# Editing an antibody Fv against a DmmA-like protein

## The starting design

The starting design was an antibody Fv set against a dimethylamine monooxygenase subunit DmmA-like C-terminal domain-containing protein from Bacillaceae. All structures and binding outcomes here were computed predictions, and none was measured.

Target, possibly one domain of the protein: MNNLIVDQASFIDGKRKYLICANHRGRELIQPILEKLLEKNYSFDFVFIGFDSTPEQIQTNIKTWLQNQKMGSYLYIALSKEELKNLRPMIEDVGFFEDEVQYVGYGELNSKVFCCRCHSITEVKNLEFGREIKCQNCHLLLSVSDHYSAHYDAYLGNVAIL

Starting design: VH: EVQLVQSGAEVKKPGASVKVSCKASGYNITKLEVHWVRQAPGQGLEWIGGIDVENDKTFYRRKFQGRVTMTADTSTSTVYMELSSLRSEDTAVYYCARERIFSHALAYWGQGTLVTVSS VL: DVQVTQSPSSLSASVGDRVTITCRSSESPPDPNAIDELSWYLHKPGKAPQLLIYEASFRVSGVPDRFSGSGSGTDFTLTISSLQPEDFATYYCQQYLKNQGTFGQGTKVEIK

Predicted complex (target, then binder):
Amino acid sequence: MNNLIVDQASFIDGKRKYLICANHRGRELIQPILEKLLEKNYSFDFVFIGFDSTPEQIQTNIKTWLQNQKMGSYLYIALSKEELKNLRPMIEDVGFFEDEVQYVGYGELNSKVFCCRCHSITEVKNLEFGREIKCQNCHLLLSVSDHYSAHYDAYLGNVAIL
Amino acid sequence: EVQLVQSGAEVKKPGASVKVSCKASGYNITKLEVHWVRQAPGQGLEWIGGIDVENDKTFYRRKFQGRVTMTADTSTSTVYMELSSLRSEDTAVYYCARERIFSHALAYWGQGTLVTVSS
Amino acid sequence: DVQVTQSPSSLSASVGDRVTITCRSSESPPDPNAIDELSWYLHKPGKAPQLLIYEASFRVSGVPDRFSGSGSGTDFTLTISSLQPEDFATYYCQQYLKNQGTFGQGTKVEIK
Repeated sequence: MNNLIVDQASFIDGKRKYLICANHRGRELIQPILEKLLEKNYSFDFVFIGFDSTPEQIQTNIKTWLQNQKMGSYLYIALSKEELKNLRPMIEDVGFFEDEVQYVGYGELNSKVFCCRCHSITEVKNLEFGREIKCQNCHLLLSVSDHYSAHYDAYLGNVAIL
Repeated sequence: EVQLVQSGAEVKKPGASVKVSCKASGYNITKLEVHWVRQAPGQGLEWIGGIDVENDKTFYRRKFQGRVTMTADTSTSTVYMELSSLRSEDTAVYYCARERIFSHALAYWGQGTLVTVSS
Repeated sequence: DVQVTQSPSSLSASVGDRVTITCRSSESPPDPNAIDELSWYLHKPGKAPQLLIYEASFRVSGVPDRFSGSGSGTDFTLTISSLQPEDFATYYCQQYLKNQGTFGQGTKVEIK
């Protein structure tokens, strides 16, 4: 798990336009941002993801919406952590990088960590880079890097320095 | 932070009018509806109506239609409810409340204003 | 005119009890896919009402998870899974429909 998905949104001031995307649970997470935007009378768009939306509809609707946005837009997207993981590649592909988006997630996200010593995979809930985990097989203390291996479908676990 | 601060208690005679103020802070009053709710002694909550300042629309419960007027002053961020032709049964605590964003549920409430109607 | 009726009007309970309050409306949104704007409030004497649940089932941030809402159309329920001392209060449902925000008559939850 990388550190891009947060549990609580932080208000980023000074943007030309604010873009908000959320489902029902996400709306509760983003309420402080919405209240701040209303207090400051800042321009924003809101896209709601309903219960009946399929993953394909969600991806298509968000992609189309973001492709029509101009420079200086800032995105808050508040969904489950699994949904955010699945959407991030497309969001980056349309031009919203770390400084232009905040991913606000709820729920659990399972990540895989590859052990440098025994090559086994350890599943970790809500992984944070720089934190130490213990390999489930050989018990080596690992420091999780932000380097993702598509071959292993896992983040690389290096020997933790104690 | 969102705050709603109401005017002080009032004592009125039957047949008079009362105008209660609700000063809002922490948001732009043109963006979300403010509603009015009262509670008479020994009674439950009763919805009176609401105002949509941006669109200049008011919505009143039928039983108050013709006696209630809701207005706003954007320069002072204040919403008003005026109730006319007062009767003893209008004695109540009157609340203003602001809706949630994207829902008409009433999330932020004023402290209440006691209006007493007695001869 | 929309009518909203709560049941029971009052109940007595002990700390730790499961409490269920029902709310029935005379009307529902004509579109079966429309959001049910049904909310639940807690009200104690001398204080303003406090919103607990909106859109039938969604808890406001900071409201304990022992409070849950359910239902759709004309029939709604508030459940308190394990009553706490601070939960003794009067509870109200409110339906917002056709630009009218109708409250139920209230349910008083008292110490047994």

The prefixes H: and L: mark the binder's heavy and light chains, and unprefixed residues belong to the target. Numbering is sequential along each chain.

The Fv lay along a helical face of the target. In CDR-H3, H:Arg98 and H:Arg100 formed salt bridges with Glu35 and Glu28, respectively. H:Ile101 rested against Leu34, Glu35 and Leu38, and H:Phe102 reached Leu34 and the strand residue Phe46. CDR-H1 met Leu38 and Asn41. In CDR-L2, L:Glu55 paired with Arg27, while L:Phe58 touched His24 and Phe51.

Each trial edited the best design so far, called the parent, and was compared with it.

## Trial 1: alanine in place of H:Gly26, glutamine in place of H:Arg100, tyrosine in place of L:Val60

These edits were predicted to impair binding. In the parent, H:Gly26 and L:Val60 only grazed the target, whereas H:Arg100 made a salt bridge that neutral glutamine cannot form. The variant could not be placed reliably, so the cause remained open.

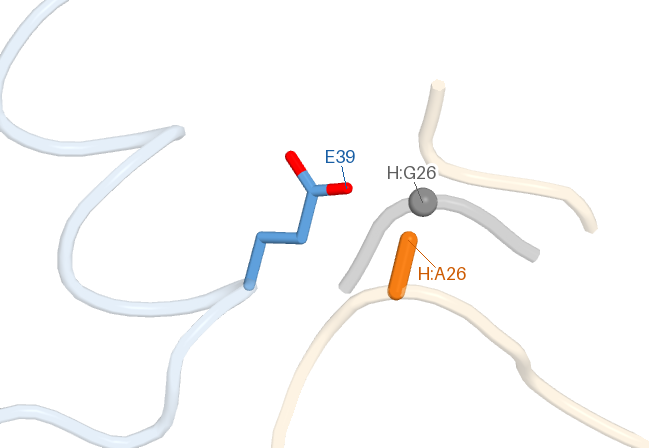
Alanine in place of H:Gly26 near Glu39, with the old residue gray, the new one orange and the target blue. Dashes in these pictures mark polar contacts in a single prediction; the text follows the consensus of the predictions, so the two can differ.

## Trial 2: tyrosine in place of H:Phe102, aspartate in place of L:Ser57, leucine in place of L:Phe58

Computed binding went up, and this variant became the parent. H:Tyr102 kept the contacts with Leu34 and Phe46, added Phe44 and made a backbone hydrogen bond with Arg27. L:Asp57 hydrogen-bonded to His24, where serine had lacked a steady partner. L:Leu58 stayed on His24 and exchanged Phe51 for Arg25.

Elsewhere, H:Ile101 gained a backbone hydrogen bond with Gln31, and H:Asn28 lost its bond to Asn41. Tyrosine's ring and hydroxyl plausibly suited a hydrophobic patch with a polar rim, but no edit was tested alone.

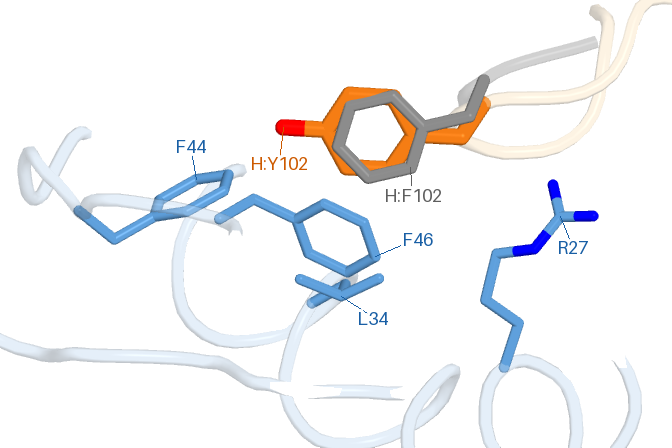
Tyrosine in place of H:Phe102, with Arg27, Leu34, Phe44 and Phe46.

## Trial 3: histidine in place of H:Arg100, tyrosine in place of H:Ile101, methionine in place of H:Tyr102

The modelled interface deteriorated sharply, and no dependable pose emerged. Tyrosine may have been too bulky for isoleucine's seat against Leu34, Glu35 and Leu38, while methionine removed the ring that had met Phe44 and Phe46. Histidine's share could not be separated.

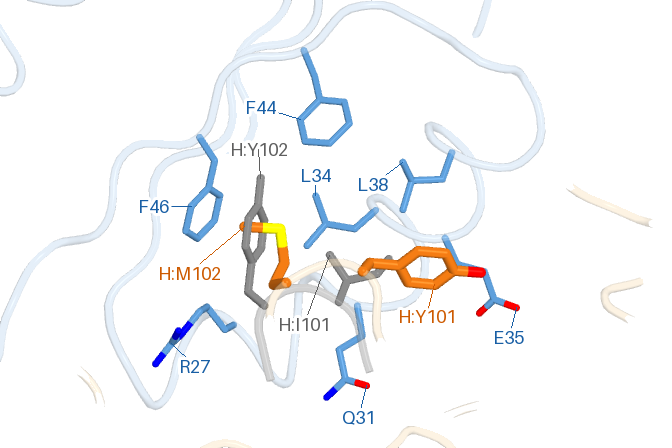
Methionine in place of H:Tyr102 and tyrosine in place of H:Ile101, with Leu34, Leu38, Phe44 and Phe46.

## Trial 4: lysine in place of H:Arg98, proline in place of H:Ile101, tyrosine in place of L:Asn33

This variant was predicted to bind far more weakly, and its placement was uncertain. Lysine keeps arginine's charge but has less reach, which may have mattered opposite Glu35. Proline restricts the backbone and lacks an amide hydrogen, so it may have disturbed the backbone bond with Gln31. L:Asn33 had only brushed Phe51 and Asp52.

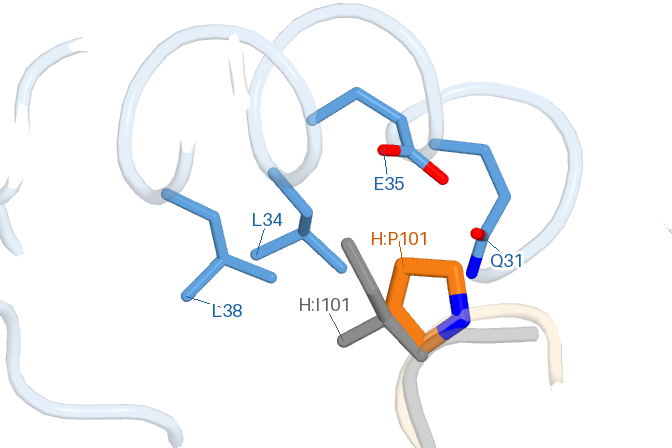
Proline in place of H:Ile101, overlaid on the parent's pose beside Gln31, Leu34, Glu35 and Leu38.

## Trial 5: serine in place of L:Leu58, histidine in place of L:Val60

Computed binding fell steeply. L:Leu58 had lain against His24 and Arg25, while L:Val60 scarcely reached Glu28. Small, polar serine probably gave up that packing, although no trustworthy pose was available to confirm this or to clear histidine.

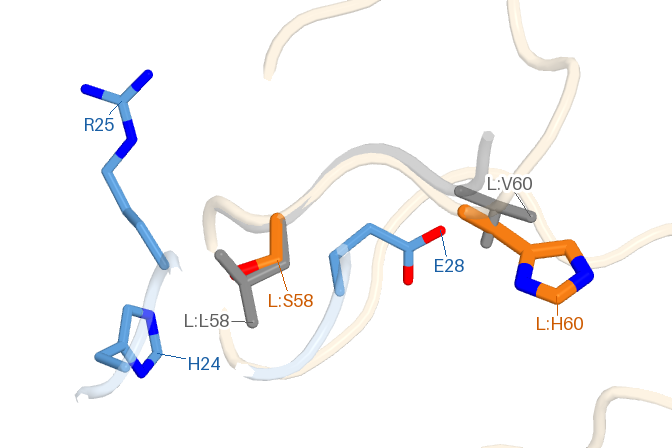
Serine in place of L:Leu58 and histidine in place of L:Val60, overlaid on the parent's pose beside His24, Arg25 and Glu28.

## Trial 6: isoleucine in place of H:Arg100, valine in place of H:Ile101

The pair was predicted to improve binding greatly, and both edits were carried forward. The Glu28 salt bridge disappeared, and H:Ile100 only skimmed Gln31 and Glu35. H:Val101 let go of Leu38, kept isoleucine's other contacts and added a backbone hydrogen bond with Glu35. H:Tyr27 now met Leu38, and L:Tyr54 shifted from Glu28 to Gln31.

Smaller, beta-branched side chains may have let the loop settle better against the helix. The salt bridge was evidently dispensable in this combination.

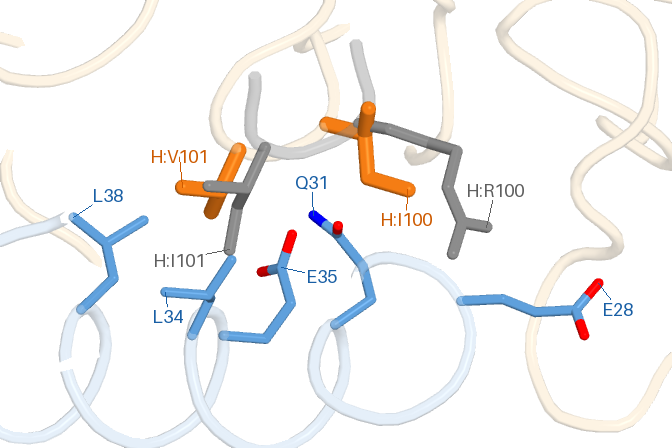
Isoleucine in place of H:Arg100 and valine in place of H:Ile101, with Glu28, Gln31, Leu34, Glu35 and Leu38.

## Trial 7: asparagine in place of H:Gly26, glutamate in place of both H:Tyr102 and L:Tyr54

The result was far inferior by the score, with no reliable binding geometry. H:Tyr102 had covered Leu34, Phe44 and Phe46, where burying a carboxylate would probably be costly. L:Tyr54 had touched Gln31, and glutamate there may have been repelled by nearby Glu28 and Glu35. H:Gly26 had been peripheral.

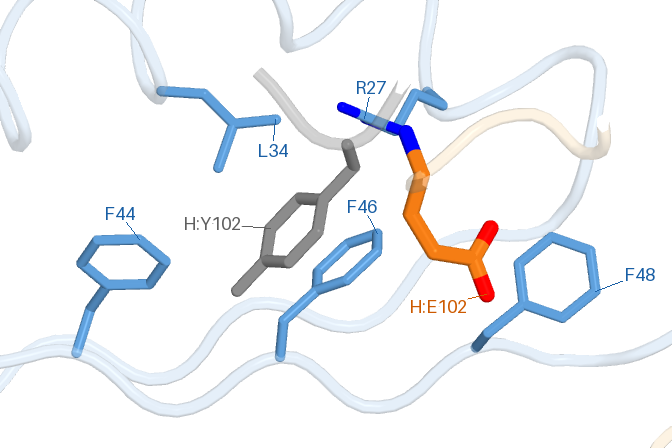
Glutamate in place of H:Tyr102, with Arg27, Leu34, Phe44, Phe46 and Phe48.

## Trial 8: aspartate in place of H:Glu99, arginine in place of H:Ile100, serine in place of L:Asp57

Predicted binding became much weaker, and the new contacts could not be established. Two edits restored starting residues: serine removed the aspartate that bonded to His24, and arginine may have undone the loop's newer fit. H:Glu99 had no steady target contact, but shortening it could have altered the loop internally.

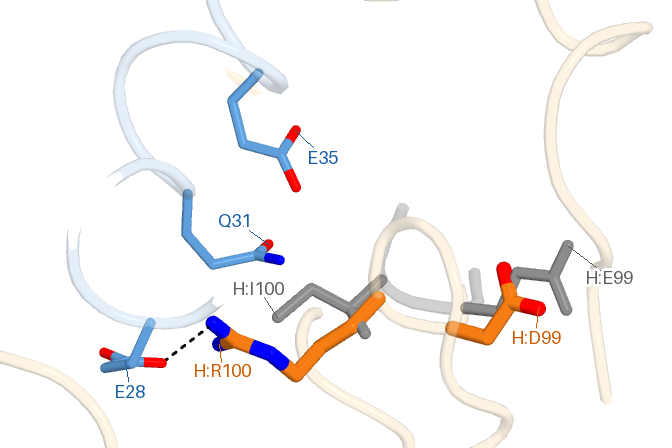
Arginine in place of H:Ile100 and aspartate in place of H:Glu99, with Glu28, Gln31 and Glu35.

## Trial 9: lysine in place of H:Arg98, proline in place of H:Val101

Together these were predicted to impair binding severely, leaving the pose unresolved. The parent's salt bridge to Glu35 and backbone bonds with Gln31 and Glu35 were all at stake. This echoed trial 4 without the light-chain edit, but still did not distinguish lysine's effect from proline's.

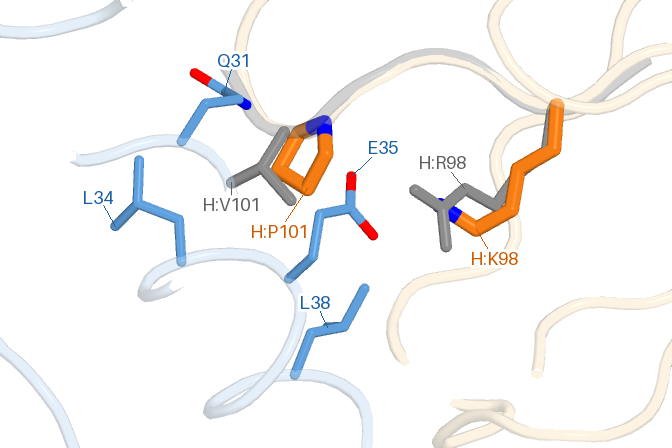
Proline in place of H:Val101 and lysine in place of H:Arg98, overlaid on the parent's pose beside Gln31, Leu34, Glu35 and Leu38.

## Trial 10: arginine in place of H:Tyr102, proline in place of L:Ile35

The modelled interface deteriorated greatly, and the Fv had no well-defined placement. Both original residues had faced aromatic surfaces, H:Tyr102 at Phe44 and Phe46, and L:Ile35 at His24, Phe48 and Phe51. Arginine's charge probably suited the first poorly, while proline may have reshaped CDR-L1.

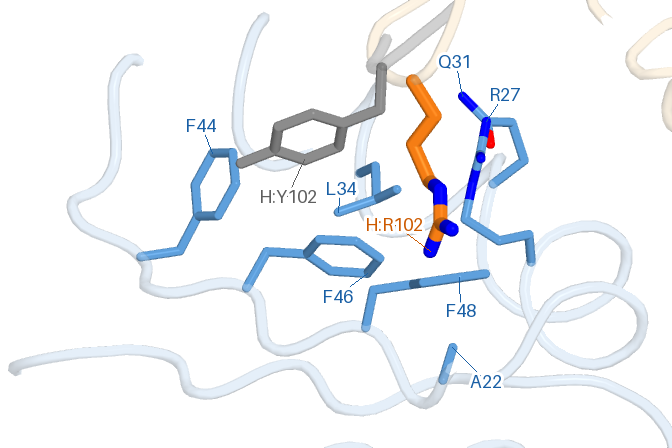
Arginine in place of H:Tyr102, overlaid on the parent's pose beside Arg27, Leu34, Phe44 and Phe46.

## Trial 11: proline in place of H:Glu33, lysine in place of H:Asn55, glutamate in place of H:Lys57

This design was predicted to bind more tightly and became the parent. None of these positions steadily touched the target before or after. Elsewhere, L:Glu55 gained packing against Arg27, H:Val101 lost its backbone bond with Glu35, and L:Ile35 left His24. The contacts did not explain the gain.

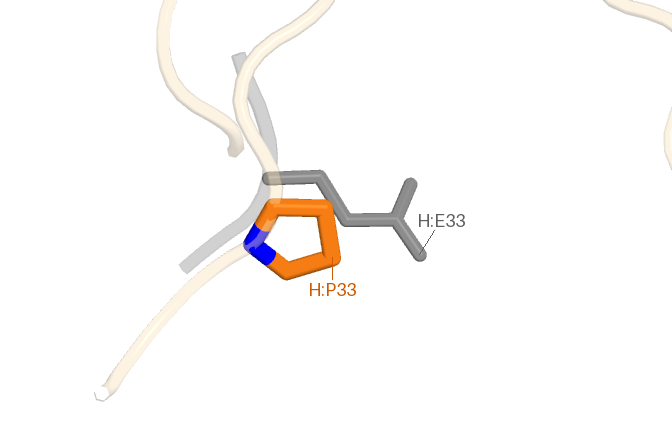
Proline in place of H:Glu33, with no target residue close enough to draw.

## Trial 12: arginine in place of H:Ile100, phenylalanine in place of both H:Tyr102 and L:Leu58

With these starting residues restored, computed binding dropped sharply. The parent had touched Gln31 through H:Ile100, Arg27 through H:Tyr102, and His24 and Arg25 through L:Leu58. Losing tyrosine's hydroxyl or adding bulk at the other sites may have spoiled the fit, but the variant's pose was too uncertain to tell.

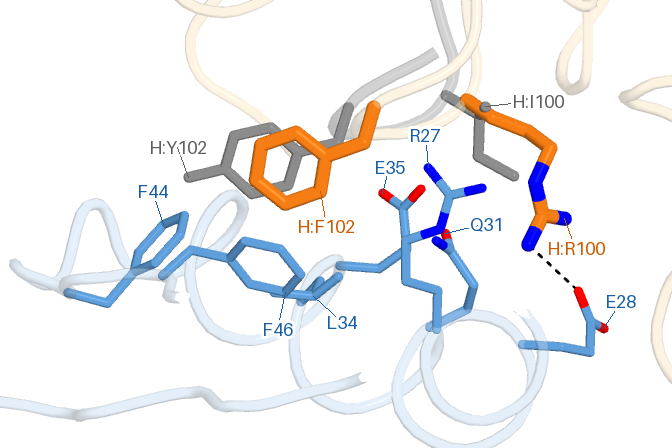
Phenylalanine in place of H:Tyr102 and arginine in place of H:Ile100, with Arg27, Glu28, Gln31, Leu34 and Phe46.

## Trial 13: valine in place of H:Ile100, arginine in place of H:Tyr102, histidine in place of L:Leu58

By the score this combination was much inferior, and it yielded no credible pose. Valine only trimmed the side chain facing Gln31. Likelier causes were arginine, again bringing charge to the hydrophobic patch, and histidine, replacing nonpolar packing against His24 and Arg25.

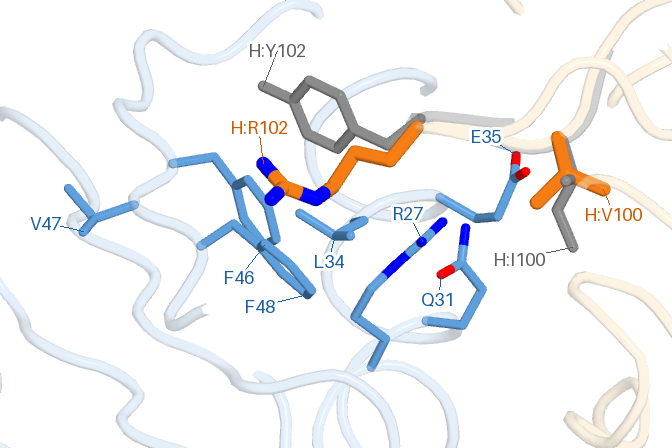
Arginine in place of H:Tyr102 and valine in place of H:Ile100, overlaid on the parent's pose beside Gln31, Leu34, Glu35 and Phe46.

## Trial 14: leucine in place of H:Tyr27, glutamine in place of H:Tyr102

Computed binding went down. H:Gln102 preserved the backbone hydrogen bond with Arg27 and the contact with Phe46, but lost Leu34 and Phe44. H:Leu27 gave up Leu38 and only grazed Glu39. New hydrogen bonds, between H:Asn28 and Glu39 and between H:Lys31 and Asn41, apparently did not repay the lost packing.

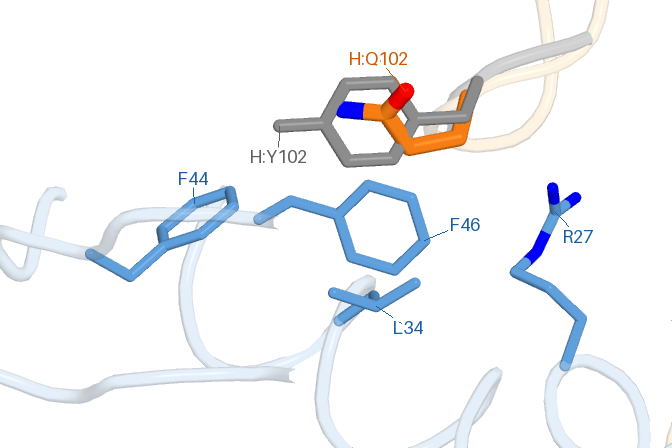
Glutamine in place of H:Tyr102, with Arg27, Leu34, Phe44 and Phe46.

## The final design

The best design came from trial 11 and retained the edits of trials 2 and 6. It was predicted to bind far more tightly than the start, with a confidently modelled interface.

Final design: VH: EVQLVQSGAEVKKPGASVKVSCKASGYNITKLPVHWVRQAPGQGLEWIGGIDVEKDETFYRRKFQGRVTMTADTSTSTVYMELSSLRSEDTAVYYCAREIVYSHALAYWGQGTLVTVSS VL: DVQVTQSPSSLSASVGDRVTITCRSSESPPDPNAIDELSWYLHKPGKAPQLLIYEADLRVSGVPDRFSGSGSGTDFTLTISSLQPEDFATYYCQQYLKNQGTFGQGTKVEIK

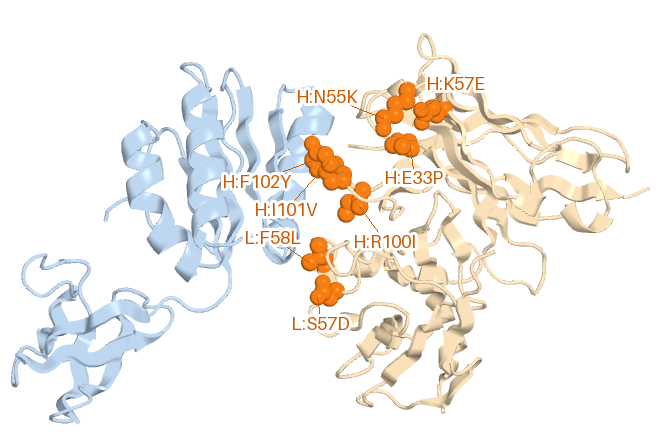
The final complex, with the target pale blue, the binder pale orange and side chains differing from the start as orange spheres.

## What this target wants from a binder

The predictions favored a CDR-H3 fitted to the target helix, with H:Arg98 opposite Glu35, compact nonpolar H:Ile100 and H:Val101 along Gln31 and Leu34, and H:Tyr102 covering Leu34, Phe44 and Phe46 while hydrogen-bonding with Arg27.

Around that core, the favored design had acidic L:Glu55 and L:Asp57 facing Arg27 and His24, nonpolar L:Leu58 on His24 and Arg25, and L:Ile35 on Phe48 and Phe51. L:Tyr54 hydrogen-bonded to Gln31, while H:Tyr27, H:Lys31 and H:Leu32 gathered around Leu38.

The predictions disfavored combinations with charged or nonaromatic residues at H:102, proline at H:101 alongside lysine at H:98, arginine restored at H:100, or polar residues at L:58. Because every trial combined edits, each single-position preference remained an inference.